The starting design is a 116-residue nanobody (VHH) directed at the molybdopterin synthase sulfur carrier subunit from unclassified Alphaproteobacteria. All structures here are models, and every effect on binding is a prediction drawn from them, not a measurement.

Target sequence: MVKILYFSWVRDKINKEQEDIFLPKNILTVKDLCQWLVKNNSSYATIFKNTKLIKVAINQEYASFNDLIKDTDEIAFFPPVTGG

Starting nanobody: QVQLQESGGGLVQAGGSLRLSCVASGRTISTDMMVWFRQAPGKERKFVAAIDGTRKIFAESVKGRFTISRDNAKNTVHLQMNSLKPEDTAVYYCHSYDYRGDIHYWGKGTQVTVSS

This is the structural model for those sequences.
């Protein structure tokens, strides 16, 4: 299962600190995961419809939404870290 | 008013270590996401590390060499920098995100210089 962590105001918007997700076979990238989350629960749309508003890490390392993910990964979503 | 003050910078030989501190006043930062950035001369500001609760994120370039920690009793966050390289030379800034994400606080920065 993929573990998803929500940092800072992302946690408050999603109303969860974390969740475990069975990763469907057709989900390859972080971006695919975000689109799938929105499709399965529209409450995620406020955060994930525009990924320019958030950043992602895979296994504690800063990453890109285009990076590949595995069903054993820990994926963190957090606020922009460029100051702006 | 809220202020973040960095300290612990200085001149160090390559391979050495420094410990940076960021002390907050005017608000309790125990529930904030705290971030270290760095800015080399003529370069844009870049992410170094973040901590939210006990959870940590690192830039690829520093993972395994730097550690981030929080001391809530002293309203302070630390960046332990080991195995320093000349490429780590920069002004290091502390940054906080409040629970709403609307308000951002920046420190004034502390210079770290790593000589070869």
């Amino acid at each position: 299962m993929v573990k998803i962590l929500y940092f800072s105001w992302v946690r408050d918007k999603i109303n969860k600190e974390q969740e475990d997700i069975f990763l469907p076979k057709n989900i390859l990238t972080v971006k695919d995961l975000c689109q799938w989350l929105v499709k399965n629960n529209s409450s995620y749309a406020t955060i994930f419809k525009n990924t320019k508003l958030i950043k992602v890490a895979i296994n504690q390392e800063y990453a890109s939404f285009n990076d590949l993910i595995k069903d054993t990964d820990e994926i963190a979503f957090f606020p922009p870290v460029t100051g702006g | 008013q809220v202020q973040l003050q960095e300290s612990g910078g200085g001149l160090v030989q390559a391979g050495g270590s420094l410990r940076l501190s960021c002390v907050a006043s005017g608000r309790t930062i125990s529930t904030d996401m705290m971030v270290w950035f760095r800015q080399a001369p003529g370069k844009e500001r870049k992410f170094v590390a973040a901590i939210d609760g006990t959870r940590k994120i690192f830039a690829e370039s520093v993972k395994g060499r730097f550690t981030i920690s929080r001391d809530n009793a002293k309203n302070t966050v630390h960046l332990q920098m080991n195995s320093l390289k000349p490429e780590d030379t920069a002004v290091y800034y502390c940054h906080s995100y409040d629970y709403r994400g609307d308000i951002h606080y920046w420190g004034k920065g502390t210079q770290v210089t790593v000589s070869s």

Numbering runs sequentially along each chain and follows no antibody scheme. The nanobody's CDR2 lies across the target's strand residues L5, F7, A57 and F78 and reaches the helix at R11, while M33 of CDR1 sits beside F7 and P79. Framework residues F37, F47 and W106 meet the target's tail at V81 and G83, and Y97 of CDR3 rests against P79. This design is the first reference, and each mutant is compared with the reference current at the time.

The first mutant carries F58N in CDR2, where the phenylalanine forms backbone-to-backbone hydrogen bonds with the target's Q60 and Y62. It ranks far worse, and no reliable complex is modeled. Asparagine has the same backbone groups, so the listed contacts do not explain the loss. The ring may help hold this stretch of the nanobody in shape.

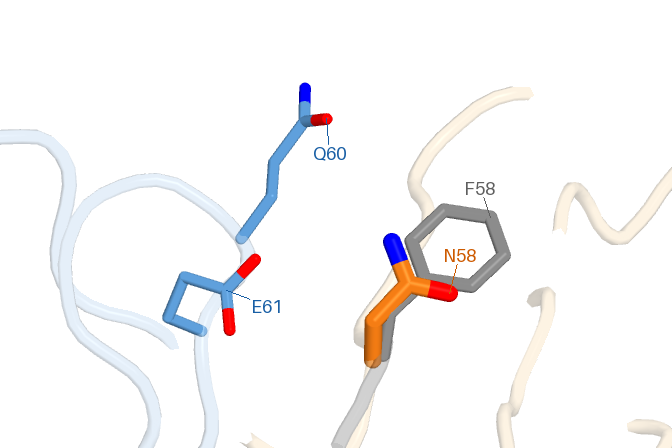
F58N beside target Q60 and E61, with the old side chain in gray, the new one in orange and target residues in blue. Each close-up shows one of several predicted models, with close polar atoms joined by dashes; the discussion ignores those that don't recur across predictions.

R55V replaces a CDR2 arginine that lies against the target's L5 and F7 and hydrogen-bonds to the backbone of E17. The predicted effect is strongly negative. The model cannot place the mutant with confidence, plausibly because valine has neither the reach nor the donor groups to span these sites.

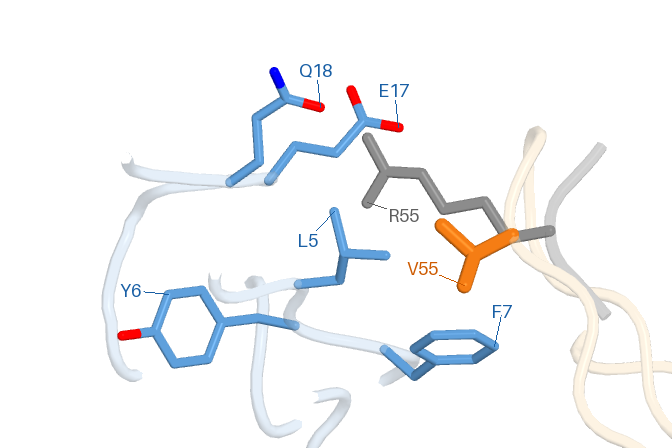
R55V with target L5, Y6, F7, E17 and Q18.

In CDR1, M33I changes the methionine nestled among the target's F7, S8, F78 and P79. This mutant underperforms badly in silico, and its binding mode is uncertain. Isoleucine is also hydrophobic, but it branches next to the backbone and may fit poorly where an unbranched chain lay.

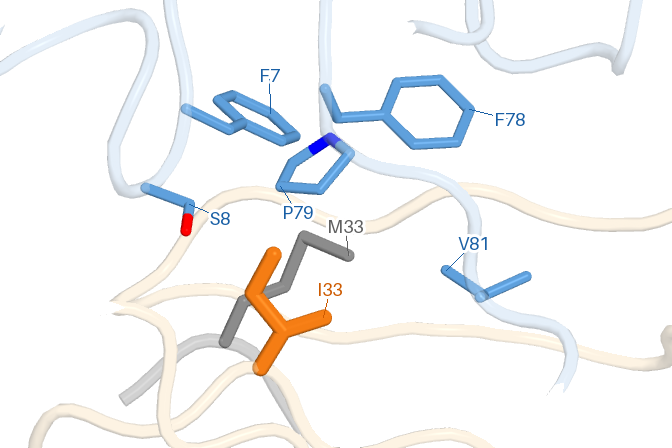
M33I among target F7, S8, F78, P79 and V81.

G101D puts an aspartate in CDR3, at a glycine that only grazes the target's W9. The mutant ranks better and becomes the reference. D101 itself makes no lasting contact with the target. Instead, the nanobody's Y99 now leans on W9 and hydrogen-bonds to D12, while Y97 loses its contact with P79 and its hydrogen bond to the P80 backbone, and K63 loses its bond to the target's N59 backbone. The benefit seems indirect: giving up a flexible glycine may favor a loop shape that presents Y99 to the helix.

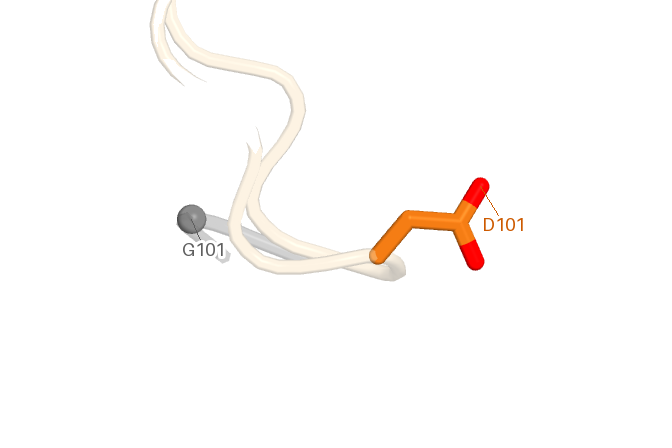
G101D, with the old binder superimposed on the new pose and no target residue near enough to draw.

The replacement D52Q alters a CDR2 aspartate that touches the target's F7, hydrogen-bonds to the S8 backbone and forms a salt bridge with R11. It ranks far worse. Glutamine keeps the F7 contact and the S8 hydrogen bond but not the salt bridge, which suggests that the negative charge matters.

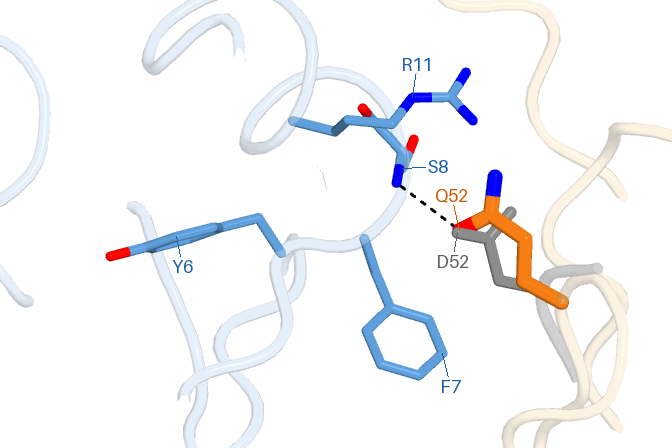
D52Q with target Y6, F7, S8 and R11.

Next door, G53R adds a long, basic side chain where glycine has no consistent target contact. The predicted effect is positive, and this mutant takes over as the reference, with D101 retained. R53 forms a salt bridge with the target's E17 and lies against R11. The new charge pair apparently outweighs any repulsion between the two arginines.

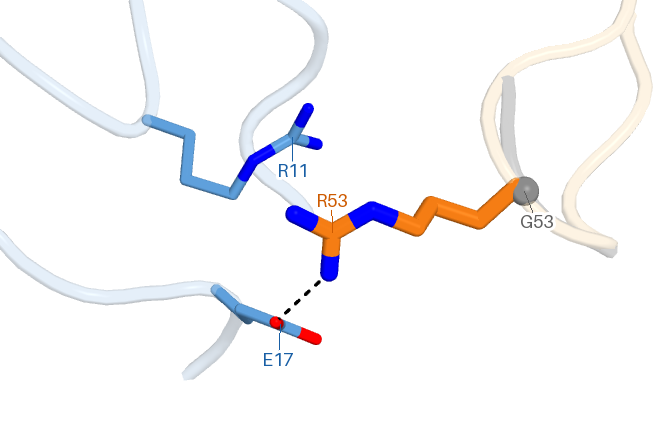
G53R with target R11 and E17.

I57K changes the CDR2 isoleucine seated on the target's F7, A57 and F78. The mutant ranks far below the reference and yields no trustworthy pose. Lysine would bring a charge into a nonpolar patch, and it also lacks the compact, branched shape of isoleucine.

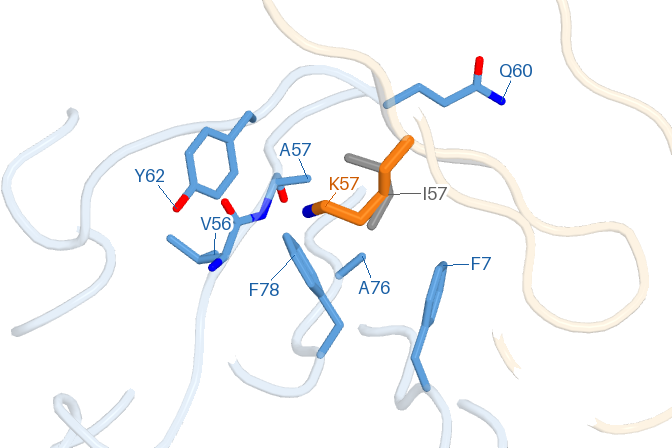
I57K overlaid on the earlier design's pose, near target F7, A57, Q60, Y62 and F78.

In CDR3, Y99D replaces the tyrosine that now contacts the target's S8, W9 and D12 and hydrogen-bonds to D12. It underperforms in silico. Aspartate still touches W9, but the S8 contact and the hydrogen bond are gone. Its negative charge also sits near that of D12, which may add to the cost.

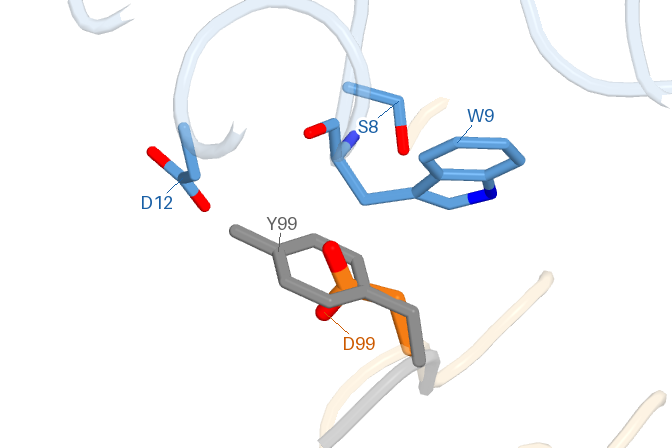
Y99D with target S8, W9 and D12.

Y99F removes only the hydroxyl from the same tyrosine, the group suited to bonding with D12. The predicted effect is negative. Phenylalanine keeps only the W9 contact, so an aromatic ring alone appears insufficient, even with no charge to repel.

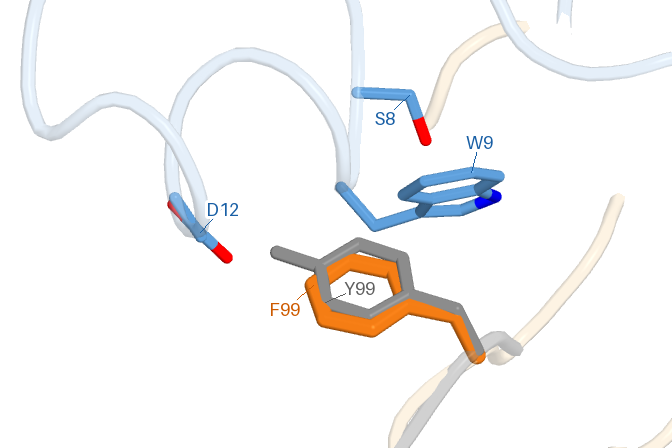
Y99F with target S8, W9 and D12.

Y99A trims that side chain to a methyl group, taking away both ring and hydroxyl. This mutant ranks worse as well. Alanine likewise touches just W9. All three replacements lose the contacts with S8 and D12, which points to these, and especially the hydrogen bond, as the tyrosine's likely contribution.

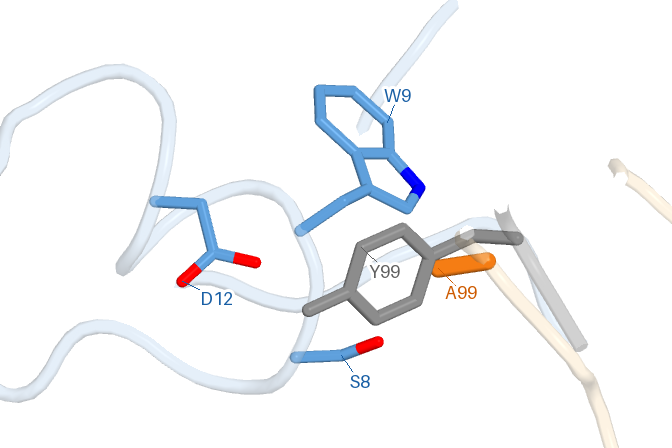
Y99A with target S8, W9 and D12.

M33F places an aromatic ring where the CDR1 methionine meets the target's F7, S8, F78 and P79. The mutant ranks about level with the reference, so methionine stays. Phenylalanine preserves those contacts and also reaches V81, without a clear predicted gain. The site evidently has room for bulk, so the trouble with isoleucine more likely lies in its early branch or shorter reach.

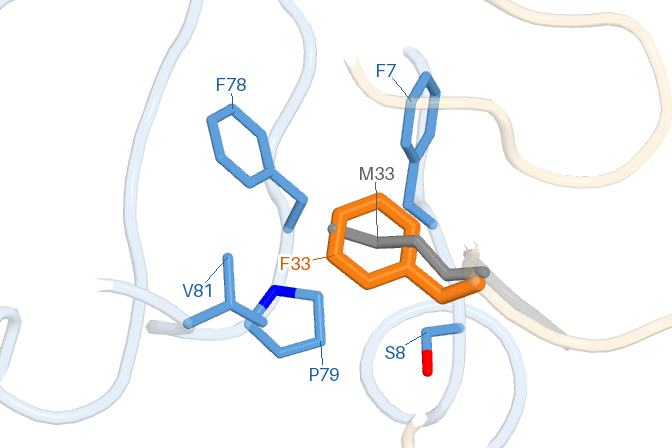
M33F among target F7, S8, F78, P79 and V81.

D52L swaps the aspartate that links the target's F7, S8 and R11 for a nonpolar side chain of similar shape. The predicted effect is sharply negative, and the model settles on no dependable arrangement. Leucine can neither pair with R11 nor offer a side-chain hydrogen bond to the S8 backbone.

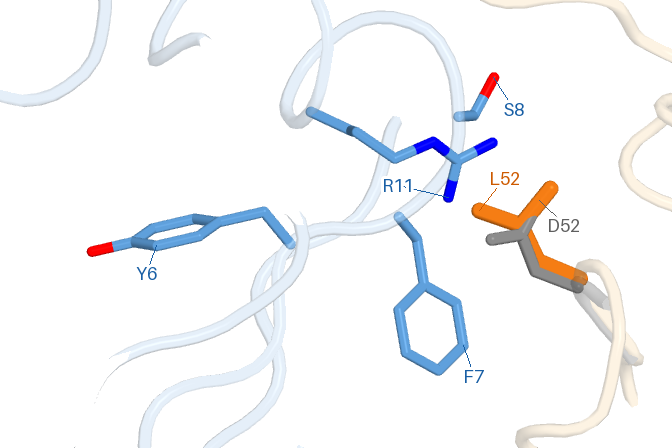
D52L superimposed on the earlier design's pose, with target Y6, F7, S8 and R11.

I57L exchanges the isoleucine over the target's F7, A57 and F78 for its isomer. It underperforms by a wide margin, with no well-defined complex. Size and hydrophobicity hardly change, so the position of the branch probably matters, either for fitting the patch or for keeping the nanobody backbone extended.

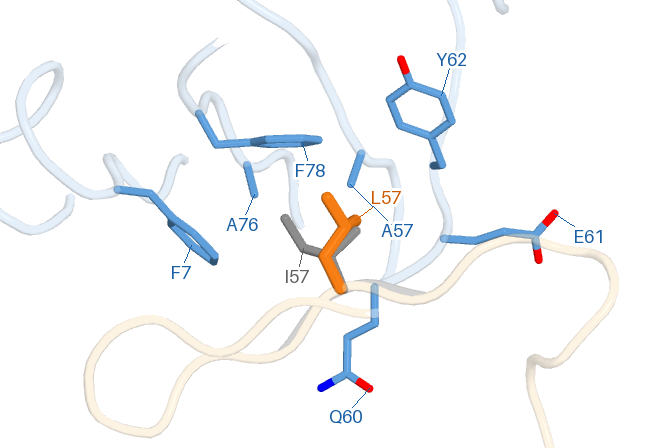
I57L overlaid on the earlier design's pose, near target F7, A57, Q60, Y62 and F78.

D52N turns the carboxylate that faces the target's R11 and S8 backbone into an amide of nearly the same size. The mutant ranks far worse and cannot be positioned reliably. Because the shape is so well preserved, this is the clearest sign that the position depends on charge.

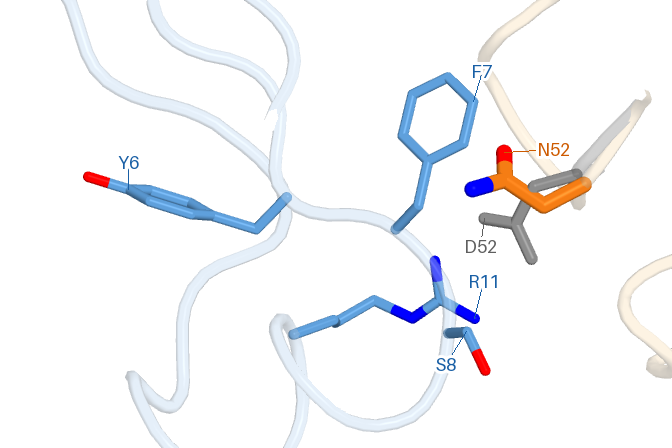
D52N superimposed on the earlier design's pose, with target Y6, F7, S8 and R11.

K56P introduces a proline into CDR2, at a lysine that makes only glancing contact with the target's F7 and Q60. It outperforms the reference in silico and succeeds it, keeping R53 and D101. P56 rests against Q60, and the neighboring I57 now contacts Q60 too. Proline restricts the backbone, so it may steady the segment that carries the nanobody's R55, I57 and F58.

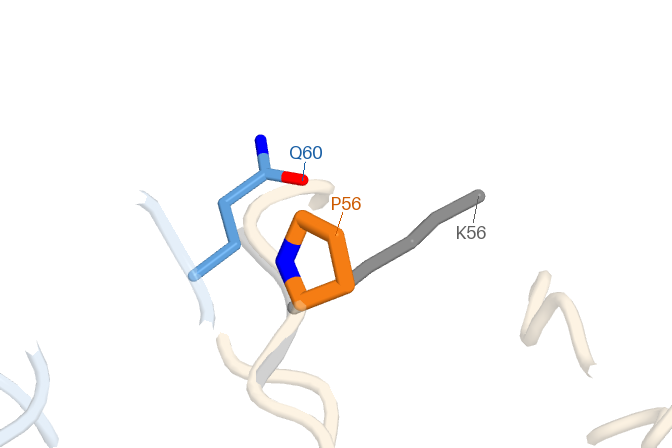
K56P beside target Q60.

D52V puts a small, branched hydrophobe in place of the aspartate that bonds to the target's S8 and R11. The predicted effect is strongly negative, and no convincing pose emerges. Valine offers nothing to either polar partner, and having P56 in the loop does not appear to compensate.

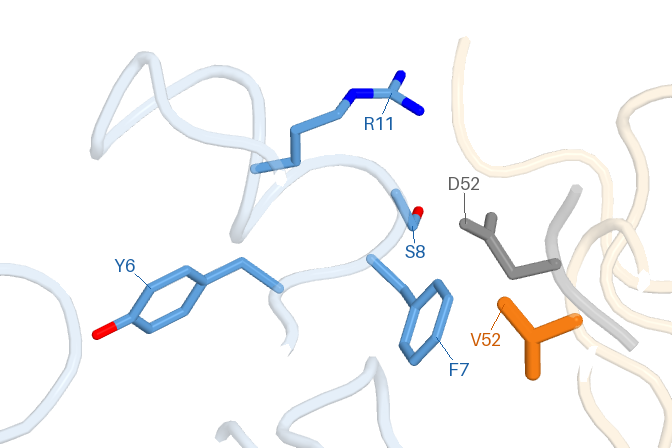
D52V with target Y6, F7, S8 and R11.

With I57T, threonine replaces the isoleucine that now touches the target's Q60 as well as F7, A57 and F78. This mutant ranks much worse, and its placement is uncertain. Threonine keeps the branch near the backbone but is smaller and polar. Taken with the lysine and leucine results, this suggests that the site needs both the shape and the nonpolar bulk of isoleucine.

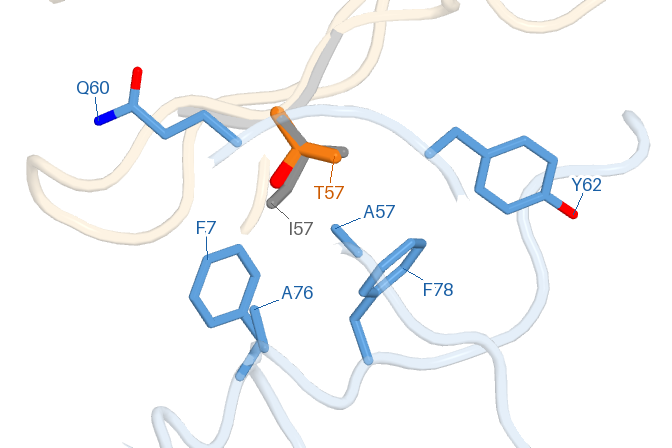
I57T overlaid on the earlier design's pose, near target F7, A57, Q60, Y62 and F78.

D52I sets a larger branched hydrophobe where the aspartate contacts the target's F7, S8 and R11. It falls far short of the reference in silico. I52 touches F7 and F78, but the S8 hydrogen bond and R11 salt bridge disappear, and the interface shifts. The nanobody's M33 and I57 leave F7 and gain contacts with V81 and Y62, respectively, while R53 loses its salt bridge to E17 and R55 forms one with the target's E74. The aspartate thus seems to help keep the surrounding contacts in register.

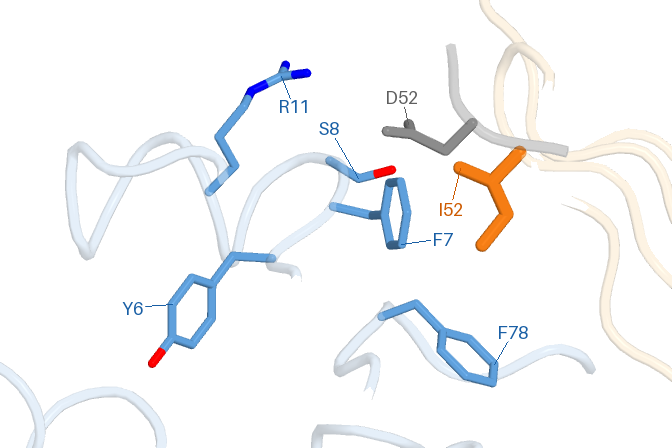
D52I with target Y6, F7, S8, R11 and F78.

The best design overall combines G53R, K56P and G101D. It ranks far better than the start, and its interface is predicted with confidence.

Final nanobody: QVQLQESGGGLVQAGGSLRLSCVASGRTISTDMMVWFRQAPGKERKFVAAIDRTRPIFAESVKGRFTISRDNAKNTVHLQMNSLKPEDTAVYYCHSYDYRDDIHYWGKGTQVTVSS

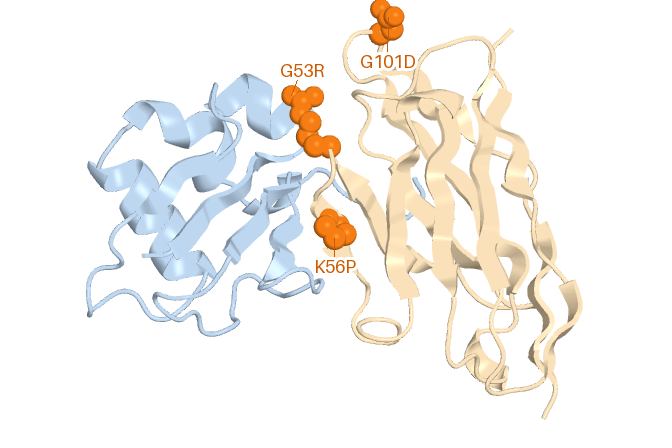
The final complex, with the target in pale blue, the nanobody in pale orange and the side chains that differ from the start as orange spheres.

For this target, the predictions favor an interface built on CDR2 and centered on the target's F7. The nanobody needs aspartate at 52 to pair with R11 and bond to the S8 backbone, and a long donor such as arginine at 55 to cross L5 and F7 and reach the Y6 and E17 backbones. Isoleucine at 57 suits the patch formed by F7, A57 and F78, and phenylalanine is favored at 58, where the backbone pairs with Q60 and Y62. Position 33 accepts methionine or phenylalanine against F7 and P79.

Around this core, the models prefer arginine at 53 to meet the target's E17, proline at 56 beside Q60, and tyrosine at 99 to cover W9 and bond to D12, apparently helped into place by aspartate at 101. The framework residues V35, F37, F47 and W106 cover the target's tail from V81 to G83, though they remain untested. Every predicted gain comes from a position that had little or no target contact, so such positions look like the better places to explore. The changes to avoid are neutralizing D52, shortening R55, exchanging F58 for a small polar residue, putting isoleucine at 33, stripping the hydroxyl from Y99, and altering I57, even to leucine.